# A minibinder against the sensor domain of a DeoR-like repressor

One phenylalanine stood out at this site. It sat on a strand of the target, with binder side chains gathered around it and a binder strand hydrogen-bonded to its backbone. The target was a DeoR-like transcriptional repressor C-terminal sensor domain-containing protein from Gammaproteobacteria, and its partner was an 88-residue minibinder. Every structure and binding outcome here was predicted from a model, and none was measured.

The target sequence: MLKDAPCEVILLGGVYQKKSESMVGPLTRQCIQQVHFSKAFIGIDGWQPETGFTGRDMMRTDVVNAVLEKECEAIVLTDSSKFGAVHSYSIGPVERFNRVITDSKIRASDLMHLEQSKLTVHVVDI

The starting binder: GREFVEIDDLIWVEFRDRDGRIRIIAKFLADPDIDPEDNDPDNVLEIKINSDGAVLVDPDGKVFVPGFPSDDDGDLSFTDASIVDDDD

Here is the predicted structure of the unmutated complex.
């Protein structure tokens, strides 16, 4: 339960998107602009060499891009099924990211293209 | 086997394969000396990482979340509309 969390948790406000249990919208952007953080863990919906990282939802993708405007280490955390997919909303640019962490089911061709993008890639055996 | 990636002494990420479905859980520790596998709620905050969203961490170990807990007891979820396809 959040009230019993062992570390300090700050909830950022905005419009509550029930399906994703996420806060989105311009107030969320404003909250992000008001705080300083060292690391951001970013989820994605798709990646291809030509399009970079992409998301399925416009409002959540906007929040992610607001985070990427800040000075922080940007770390993509995703399962390998996302590589090869393309969705409507751009997340990026790819050069903004520092690391990608994904699982060992990633196809060799996708891994090779990721490594060509100057990202540090960590593949987890699973 | 254990599938943890250490990000720093207070932040670990677990990749869990369950019947071909990969779940990613960020674990934020209050005490770096306690094993994150113990899942002790007094030491570990878990946040499930799904898709197109963010979890933000400041240098002092505070966690900023653009989200609210689900109906689950205190678990924070960084989820998307495809959560109904998850085979938990």
């Amino acid at each position: 339960m959040l009230k019993d969390a062992p570390c300090e948790v700050i909830l950022l406000g905005g419009v509550y998107q029930k399906k994703s249990e996420s806060m989105v919208g311009p107030l969320t952007r404003q909250c992000i602009q008001q705080v300083h953080f060292s690391k951001a863990f970013i989820g994605i919906d798709g990646w291809q060499p030509e399009t970079g990282f992409t998301g399925r939802d416009m409002m959540r993708t906007d929040v992610v891009n607001a985070v990427l405007e800040k000075e922080c280490e940007a770390i993509v955390l995703t399962d390998s099924s996302k590589f090869g997919a393309v969705h409507s909303y751009s997340i990026g640019p790819v050069e903004r990211f520092n690391r990608v962490i994904t699982d060992s089911k990633i196809r060799a061709s996708d891994l090779m293209h990721l490594e060509q993008s100057k990202l540090t890639v960590h593949v987890v055996d699973i | 086997g254990r599938e943890f990636v250490e990000i720093d002494d207070l932040i670990w990420v677990e990749f869990r394969d369950r019947d071909g479905r990969i779940r990613i859980i960020a674990k934020f520790l209050a005490d770096p000396d306690i094993d994150p596998e113990d899942n002790d709620p007094d030491n570990v905050l878990e946040i499930k990482i799904n898709s197109d969203g963010a979890v933000l961490v400041d240098p002092d170990g505070k966690v900023f979340v653009p989200g609210f807990p689900s109906d689950d007891d205190g678990d924070l979820s960084f989820t998307d509309a495809s959560i109904v396809d998850d085979d938990d």

That phenylalanine was target F41. The binder's first three strands covered it and a neighbouring hydrophobic surface that included target L77, I101 and V124. Binder strand 5 paired with the target backbone from S38 to G43, and strand 6 did so from E8 to L12. Each step made one or more substitutions in the parent sequence, meaning the best design up to that point, and was compared with it.

## Strand 5 and the loops

The first step combined G53->N, L76->V and T79->F, and the predicted effect was strongly negative. In the parent sequence, G53 on strand 5 shared a backbone hydrogen bond with target G43, while loop residues L76 and T79 rested against target L2 and S20. The variant could not be placed reliably on the target, so no single substitution could be blamed.

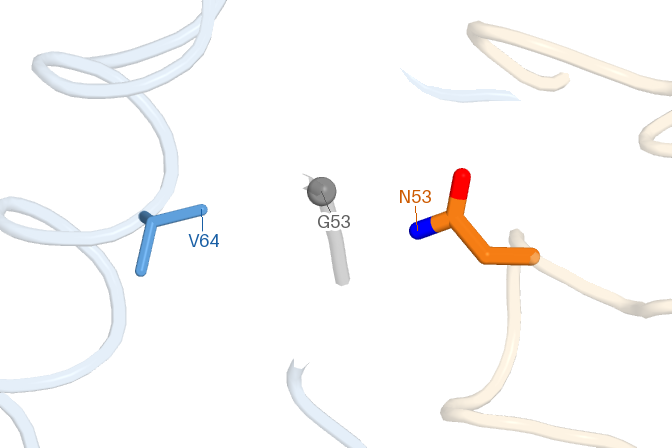
G53->N laid onto the parent pose near target V64, with the old residue in gray, the new one in orange and the target in blue. Here and below, any dashes link polar atoms that lie close in one sampled model; the description keeps to bonds found in a majority of the models.

Next came G53->K, D58->Y and A81->E, which came out far behind in the prediction. Binder D58, on strand 5, had leaned on target F37, and loop residue A81 had only grazed target K19. Again the model found no trustworthy arrangement. Both steps had replaced G53, which cast suspicion on that position without isolating it, and the starting binder remained the parent sequence.

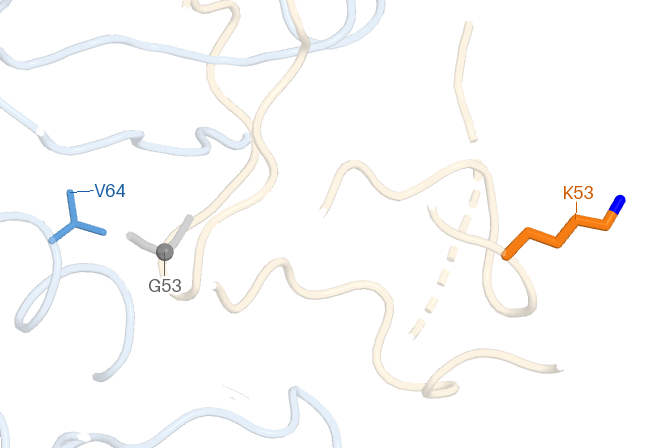
G53->K laid onto the parent pose, beside target V64.

## The strands and their edges

With E46->L, predicted affinity increased. Neither side chain at this strand 4 position kept a steady hold on the target. Elsewhere, binder F68 gained contact with target L11, and binder D58 left target F37. Binder D80 lost both an unfavourable approach to target D45 and a salt bridge with target R56. Any benefit was probably indirect, and L46 was carried forward.

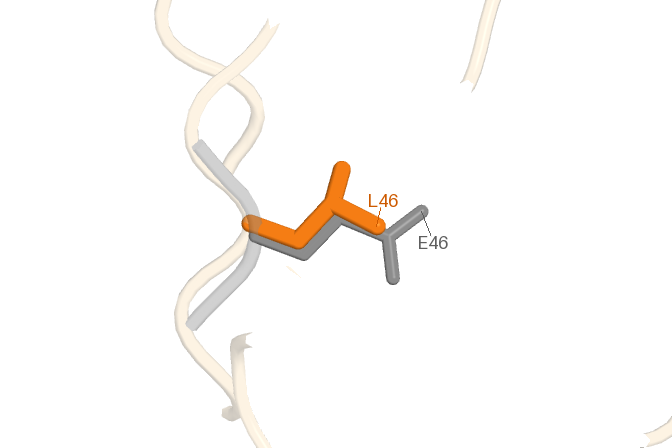
E46->L, with no target residue near enough to be drawn.

The substitution E3->Y gave a predicted loss. On strand 1, the glutamate had lain against target V124, whereas the tyrosine met D125 and I126 at the very end of the target chain. Binder D58 also regained target F37. Trading a strand contact for a possibly mobile terminus may have been a poor exchange, and E3 stayed.

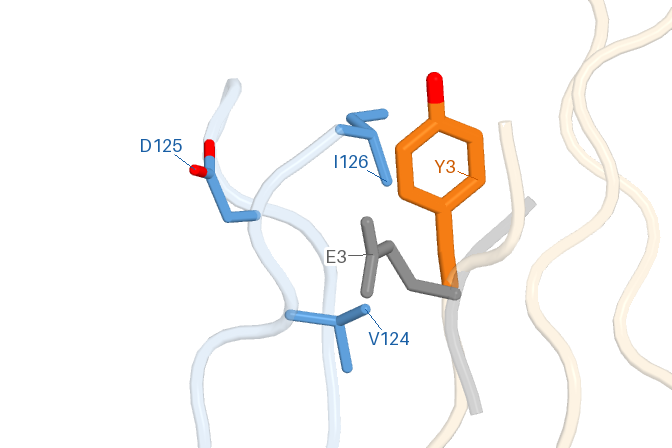
E3->Y with target V124, D125 and I126.

On strand 6, F64->I sharply decreased predicted affinity. The phenylalanine had nestled among target I10, L12 and V35. Isoleucine kept those partners and added target F37, but the binder shifted, and its E3, V5 and F68 lost their respective contacts with target V124, H122 and L11. A new salt bridge from binder K62 to target E8 did not compensate. Branching close to the backbone may have suited this hollow poorly.

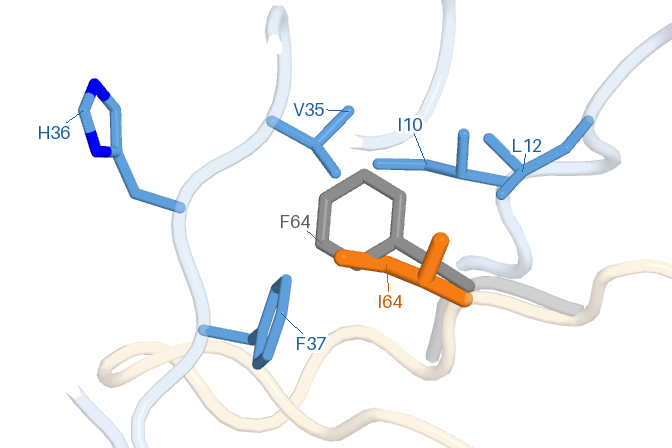
F64->I among target I10, L12, V35 and F37.

For P59->L, in the loop after strand 5, the predicted effect was positive. Proline and leucine both lay against target S38, and nothing changed elsewhere, so the contacts did not explain the gain. L59 joined L46 in the parent sequence.

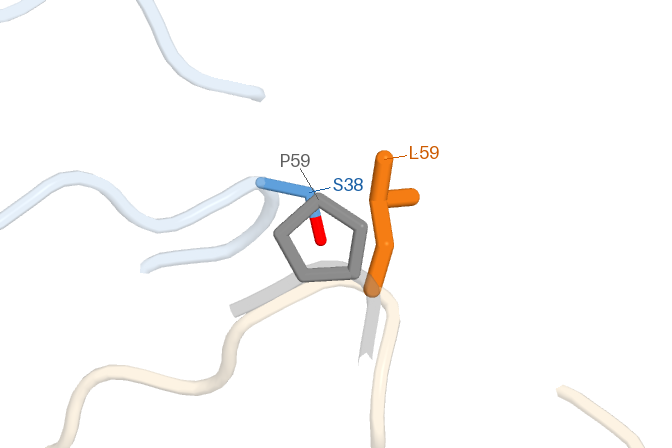
P59->L next to target S38.

F15->H produced a large predicted loss. From strand 2, phenylalanine had covered target I101, T102 and V124, while histidine touched target V124 and I126. Its neighbours rearranged too: binder I7 moved from target K39 and F41 to I101 and H122, and binder V13 from target L77 to V124. The smaller, more polar ring seemed less able to anchor the sheet on this hydrophobic surface.

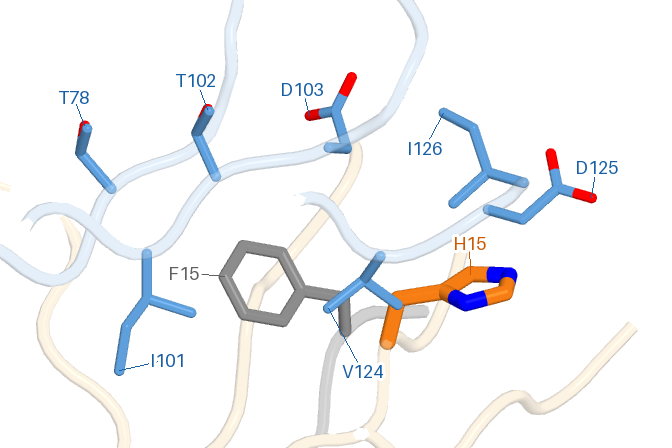
F15->H with target residues including I101, T102, V124 and I126.

## The loops beside the paired strands

P66->I, just beyond strand 6, came out far behind in the prediction. The proline had touched target V63 and accepted a backbone hydrogen bond from target M23. Isoleucine reached target L12, M23, I32 and V63, but the hydrogen bond was gone. Further along, binder P69 left target L2 and binder S70 met target E21. The loop's shape apparently mattered more than added hydrophobic contact.

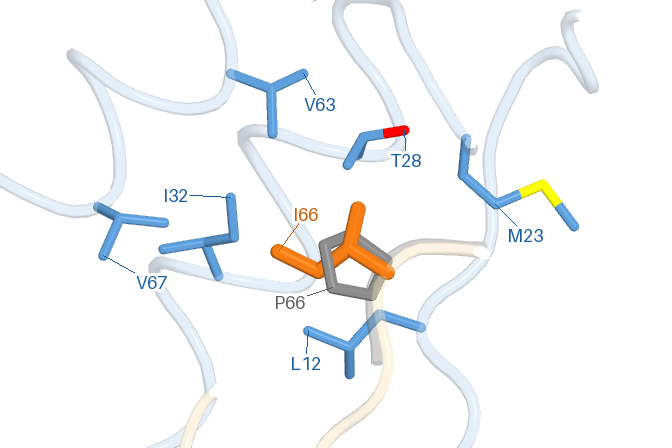
P66->I with target residues including L12, M23, I32 and V63.

D52->P, just before strand 5, came out ahead in the prediction. The aspartate had formed a salt bridge with target R60 and hydrogen bonds to target R56, D57 and T61, but it also sat near the like charge of target D45. Proline gave these up while still resting on target G55 and R60 and keeping a backbone hydrogen bond to R60.

Nearby, binder N50 gained hydrogen bonds to target S20 and S22, and binder S51 met target I44, although binder P69 lost target L2. Relief from repulsion and a stiffer loop plausibly outweighed the lost polar bonds. P52 was kept.

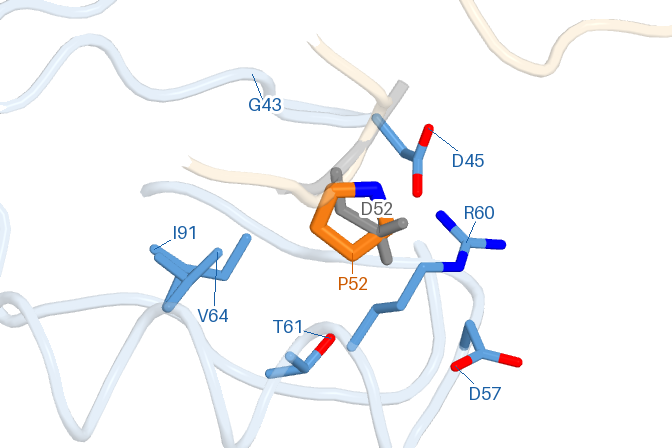
D52->P with target residues including D45, D57, R60 and T61.

The reversal L59->P left predicted affinity about the same. Either residue touched target S38, as before. Leucine's earlier advantage did not reappear in this background, which argued against a firm requirement for it. The parent sequence retained L59.

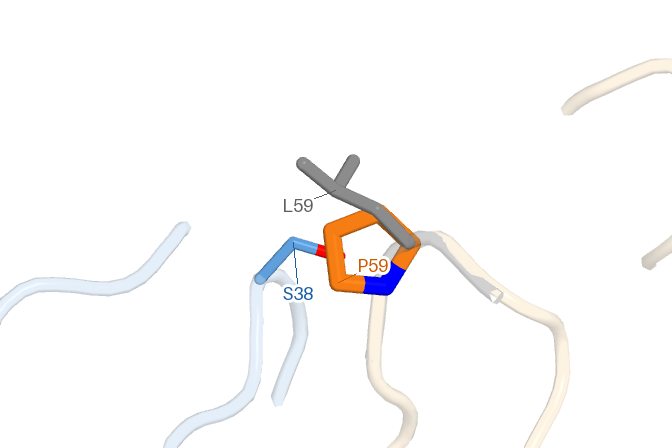
L59->P next to target S38.

## Around the central phenylalanine

D8->F on strand 1 had a strongly negative predicted effect. The aspartate had made a salt bridge with target K39. Phenylalanine instead spread across target K39, F41, E73, I75 and R99, while binder V5, I7 and F28 lost contact with target I101, K39 and F41, respectively. A bulky ring on this partly charged patch probably disturbed its neighbours as well as removing the charge pair.

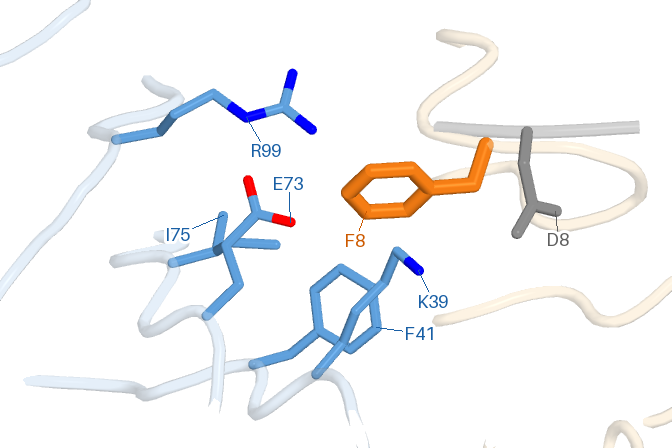
D8->F among target K39, F41, E73, I75 and R99.

When G53->S was made alone, predicted affinity decreased. Serine preserved the backbone bond to target G43, but binder N50 lost its hydrogen bonds to target S20 and S22, and binder D17 parted from target I126. With target V64 nearby, there may have been little room for any side chain. That reading also fitted the earlier asparagine and lysine variants, and glycine stayed.

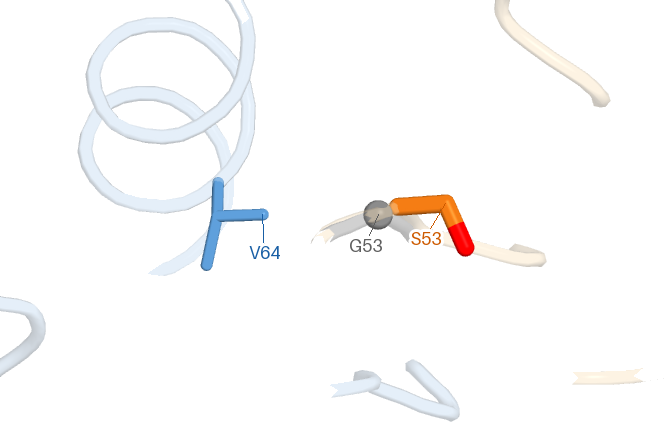
G53->S beside target V64.

The combination of A26->L, D42->S and G74->I brought a predicted gain. On strand 3, A26 had made no lasting contact, whereas leucine reached target F41 and L77 as binder F28 let go of F41. Binder loop residue D42 had sat near the like charge of target D4, and the neutral serine only brushed target D4 and P6. Loop position 74 had no steady partner in either form.

Better hydrophobic filling and less repulsion were both plausible causes, but the step could not separate them. All three substitutions entered the parent sequence.

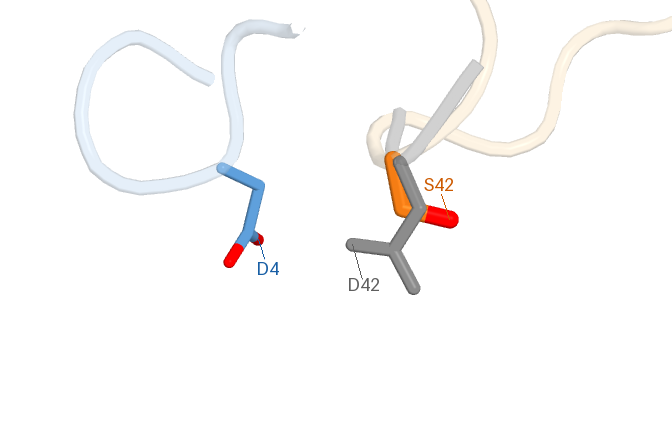
D42->S near target D4.

## The target's N-terminal segments and the paired strands

V63->M on binder strand 6 came out behind in the prediction. The valine's backbone had bonded to target E8 and I10, but with methionine only the I10 pairing survived, and binder E3 also lost target I126. Valine favours an extended backbone, so it may have helped keep the strands aligned.

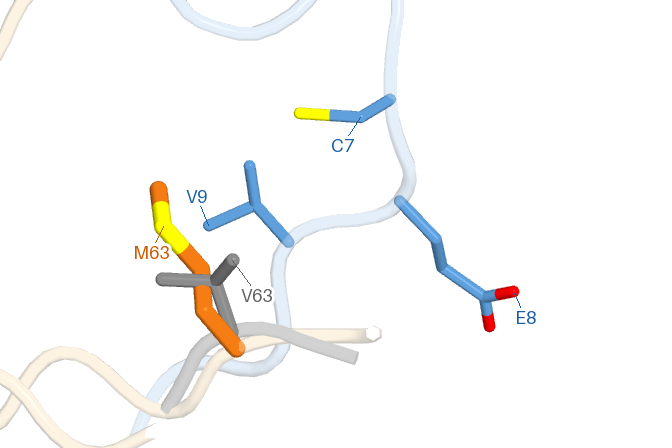
Binder V63->M alongside target C7, E8 and V9.

For A30->L, the predicted effect was neutral. This loop position touched target P6 whether it held alanine or leucine. The extra carbons found no new partner, which was consistent with the outcome, and A30 remained.

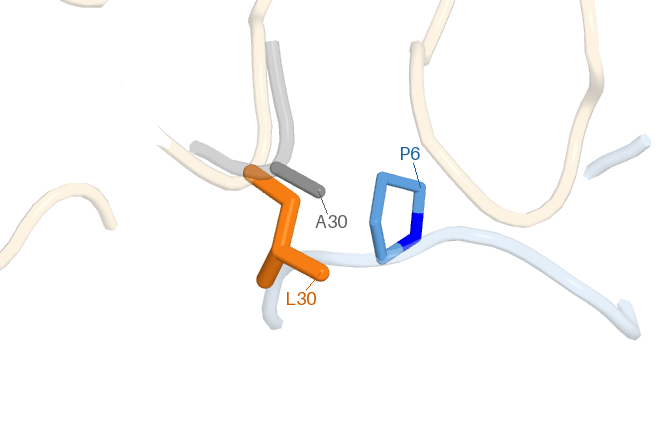
A30->L against target P6.

With K62->N, predicted affinity decreased steeply. The lysine on strand 6 had stretched along target E8 and I10, while asparagine reached only E8. Binder E3, I49 and N50 lost their respective contacts with target I126, F41 and S20, although binder P52 gained target D45. Lysine's long hydrocarbon stem probably supplied packing that a short amide could not.

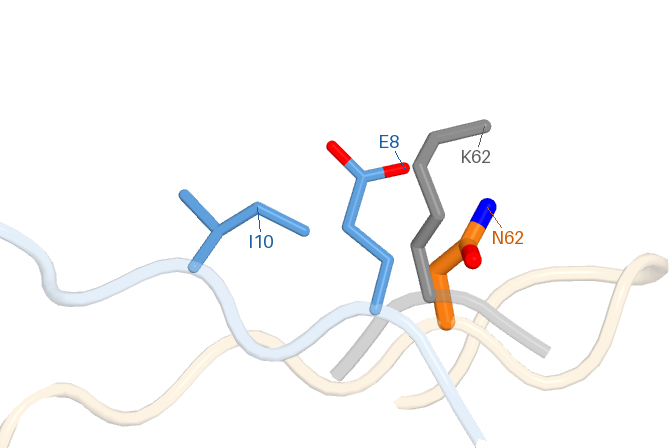
K62->N with target E8 and I10.

F68->Y came out level in the prediction. Both rings, in the loop after strand 6, lay against target L11, and both residues kept the backbone bond to target E21. The added hydroxyl appeared to be tolerated without contributing, so F68 stayed.

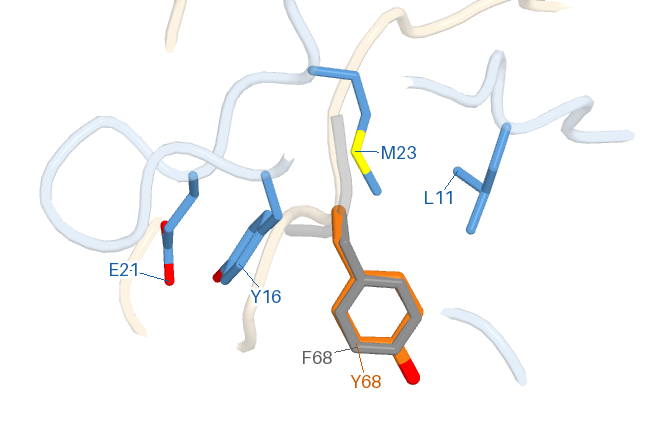
F68->Y with target L11, Y16, E21 and M23.

F64->M made little difference to predicted affinity. Methionine held on to target I10 and V35, though it lost target L12. Set beside the isoleucine result, this suggested that an aromatic ring was optional at this strand 6 position, and that a flexible, unbranched chain could adapt to the space. The parent sequence kept F64.

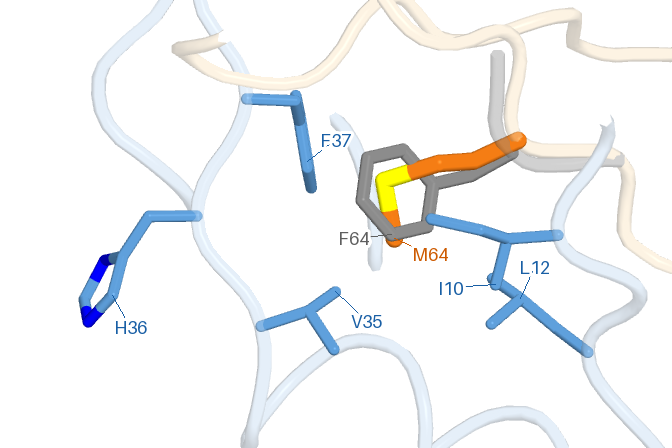
F64->M among target I10, L12, V35 and F37.

Together, V5->H, L56->N and L59->F gave a large predicted loss. Binder V5 on strand 1 had contacted target I101, H122 and V124, binder L56 on strand 5 had fitted against target F37, A40 and V67, and binder L59 had touched target S38. No dependable model of the complex emerged. Making two hydrophobic positions polar was a likely cause, though none of these substitutions was tested alone.

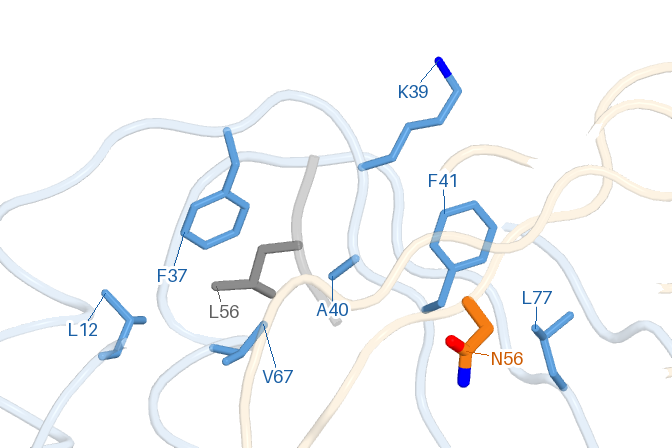
L56->N laid onto the parent pose, with target residues including F37, A40, F41 and V67.

## The whole interface

The best design carried A26->L, D42->S, E46->L, D52->P, P59->L and G74->I. It came out far ahead of the starting binder in the prediction, and its interface was modelled with confidence.

Its sequence: GREFVEIDDLIWVEFRDRDGRIRIILKFLADPDIDPEDNDPSNVLLIKINSPGAVLVDLDGKVFVPGFPSDDDIDLSFTDASIVDDDD

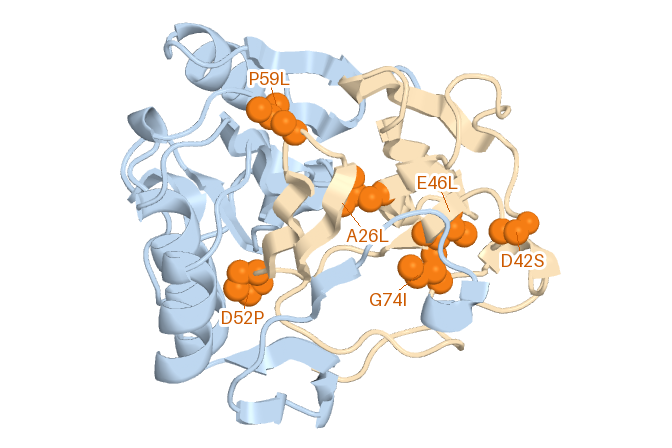
The final complex, with the target in pale blue, the binder in pale orange and the side chains that differ from the start as orange spheres.

The predictions favoured a binder that paired its backbone with two stretches of the target, S38 to G43 and E8 to L12. Along the binder's paired strands and their loops, they preferred glycine at 53, a long lysine at 62, valine at 63 and proline at 66. Binder position 64 accepted phenylalanine or methionine, and 68 accepted phenylalanine or tyrosine.

They also favoured hydrophobic cover over target F41, L77, I101 and V124. Binder F15 had the clearest support there, while the case for V5 and L26, and for L56 on its own patch, rested on contacts and combined substitutions. At the polar margins, the preferred designs kept binder D8 opposite target K39 and placed uncharged residues near target D45 and D4, with proline at binder position 52 supported on its own.

The changes to avoid, according to these predictions, were a side chain at binder position 53, isoleucine at 64, polar replacements for the hydrophobic anchors, and extra bulk that came at the cost of a backbone hydrogen bond or the salt bridge to target K39.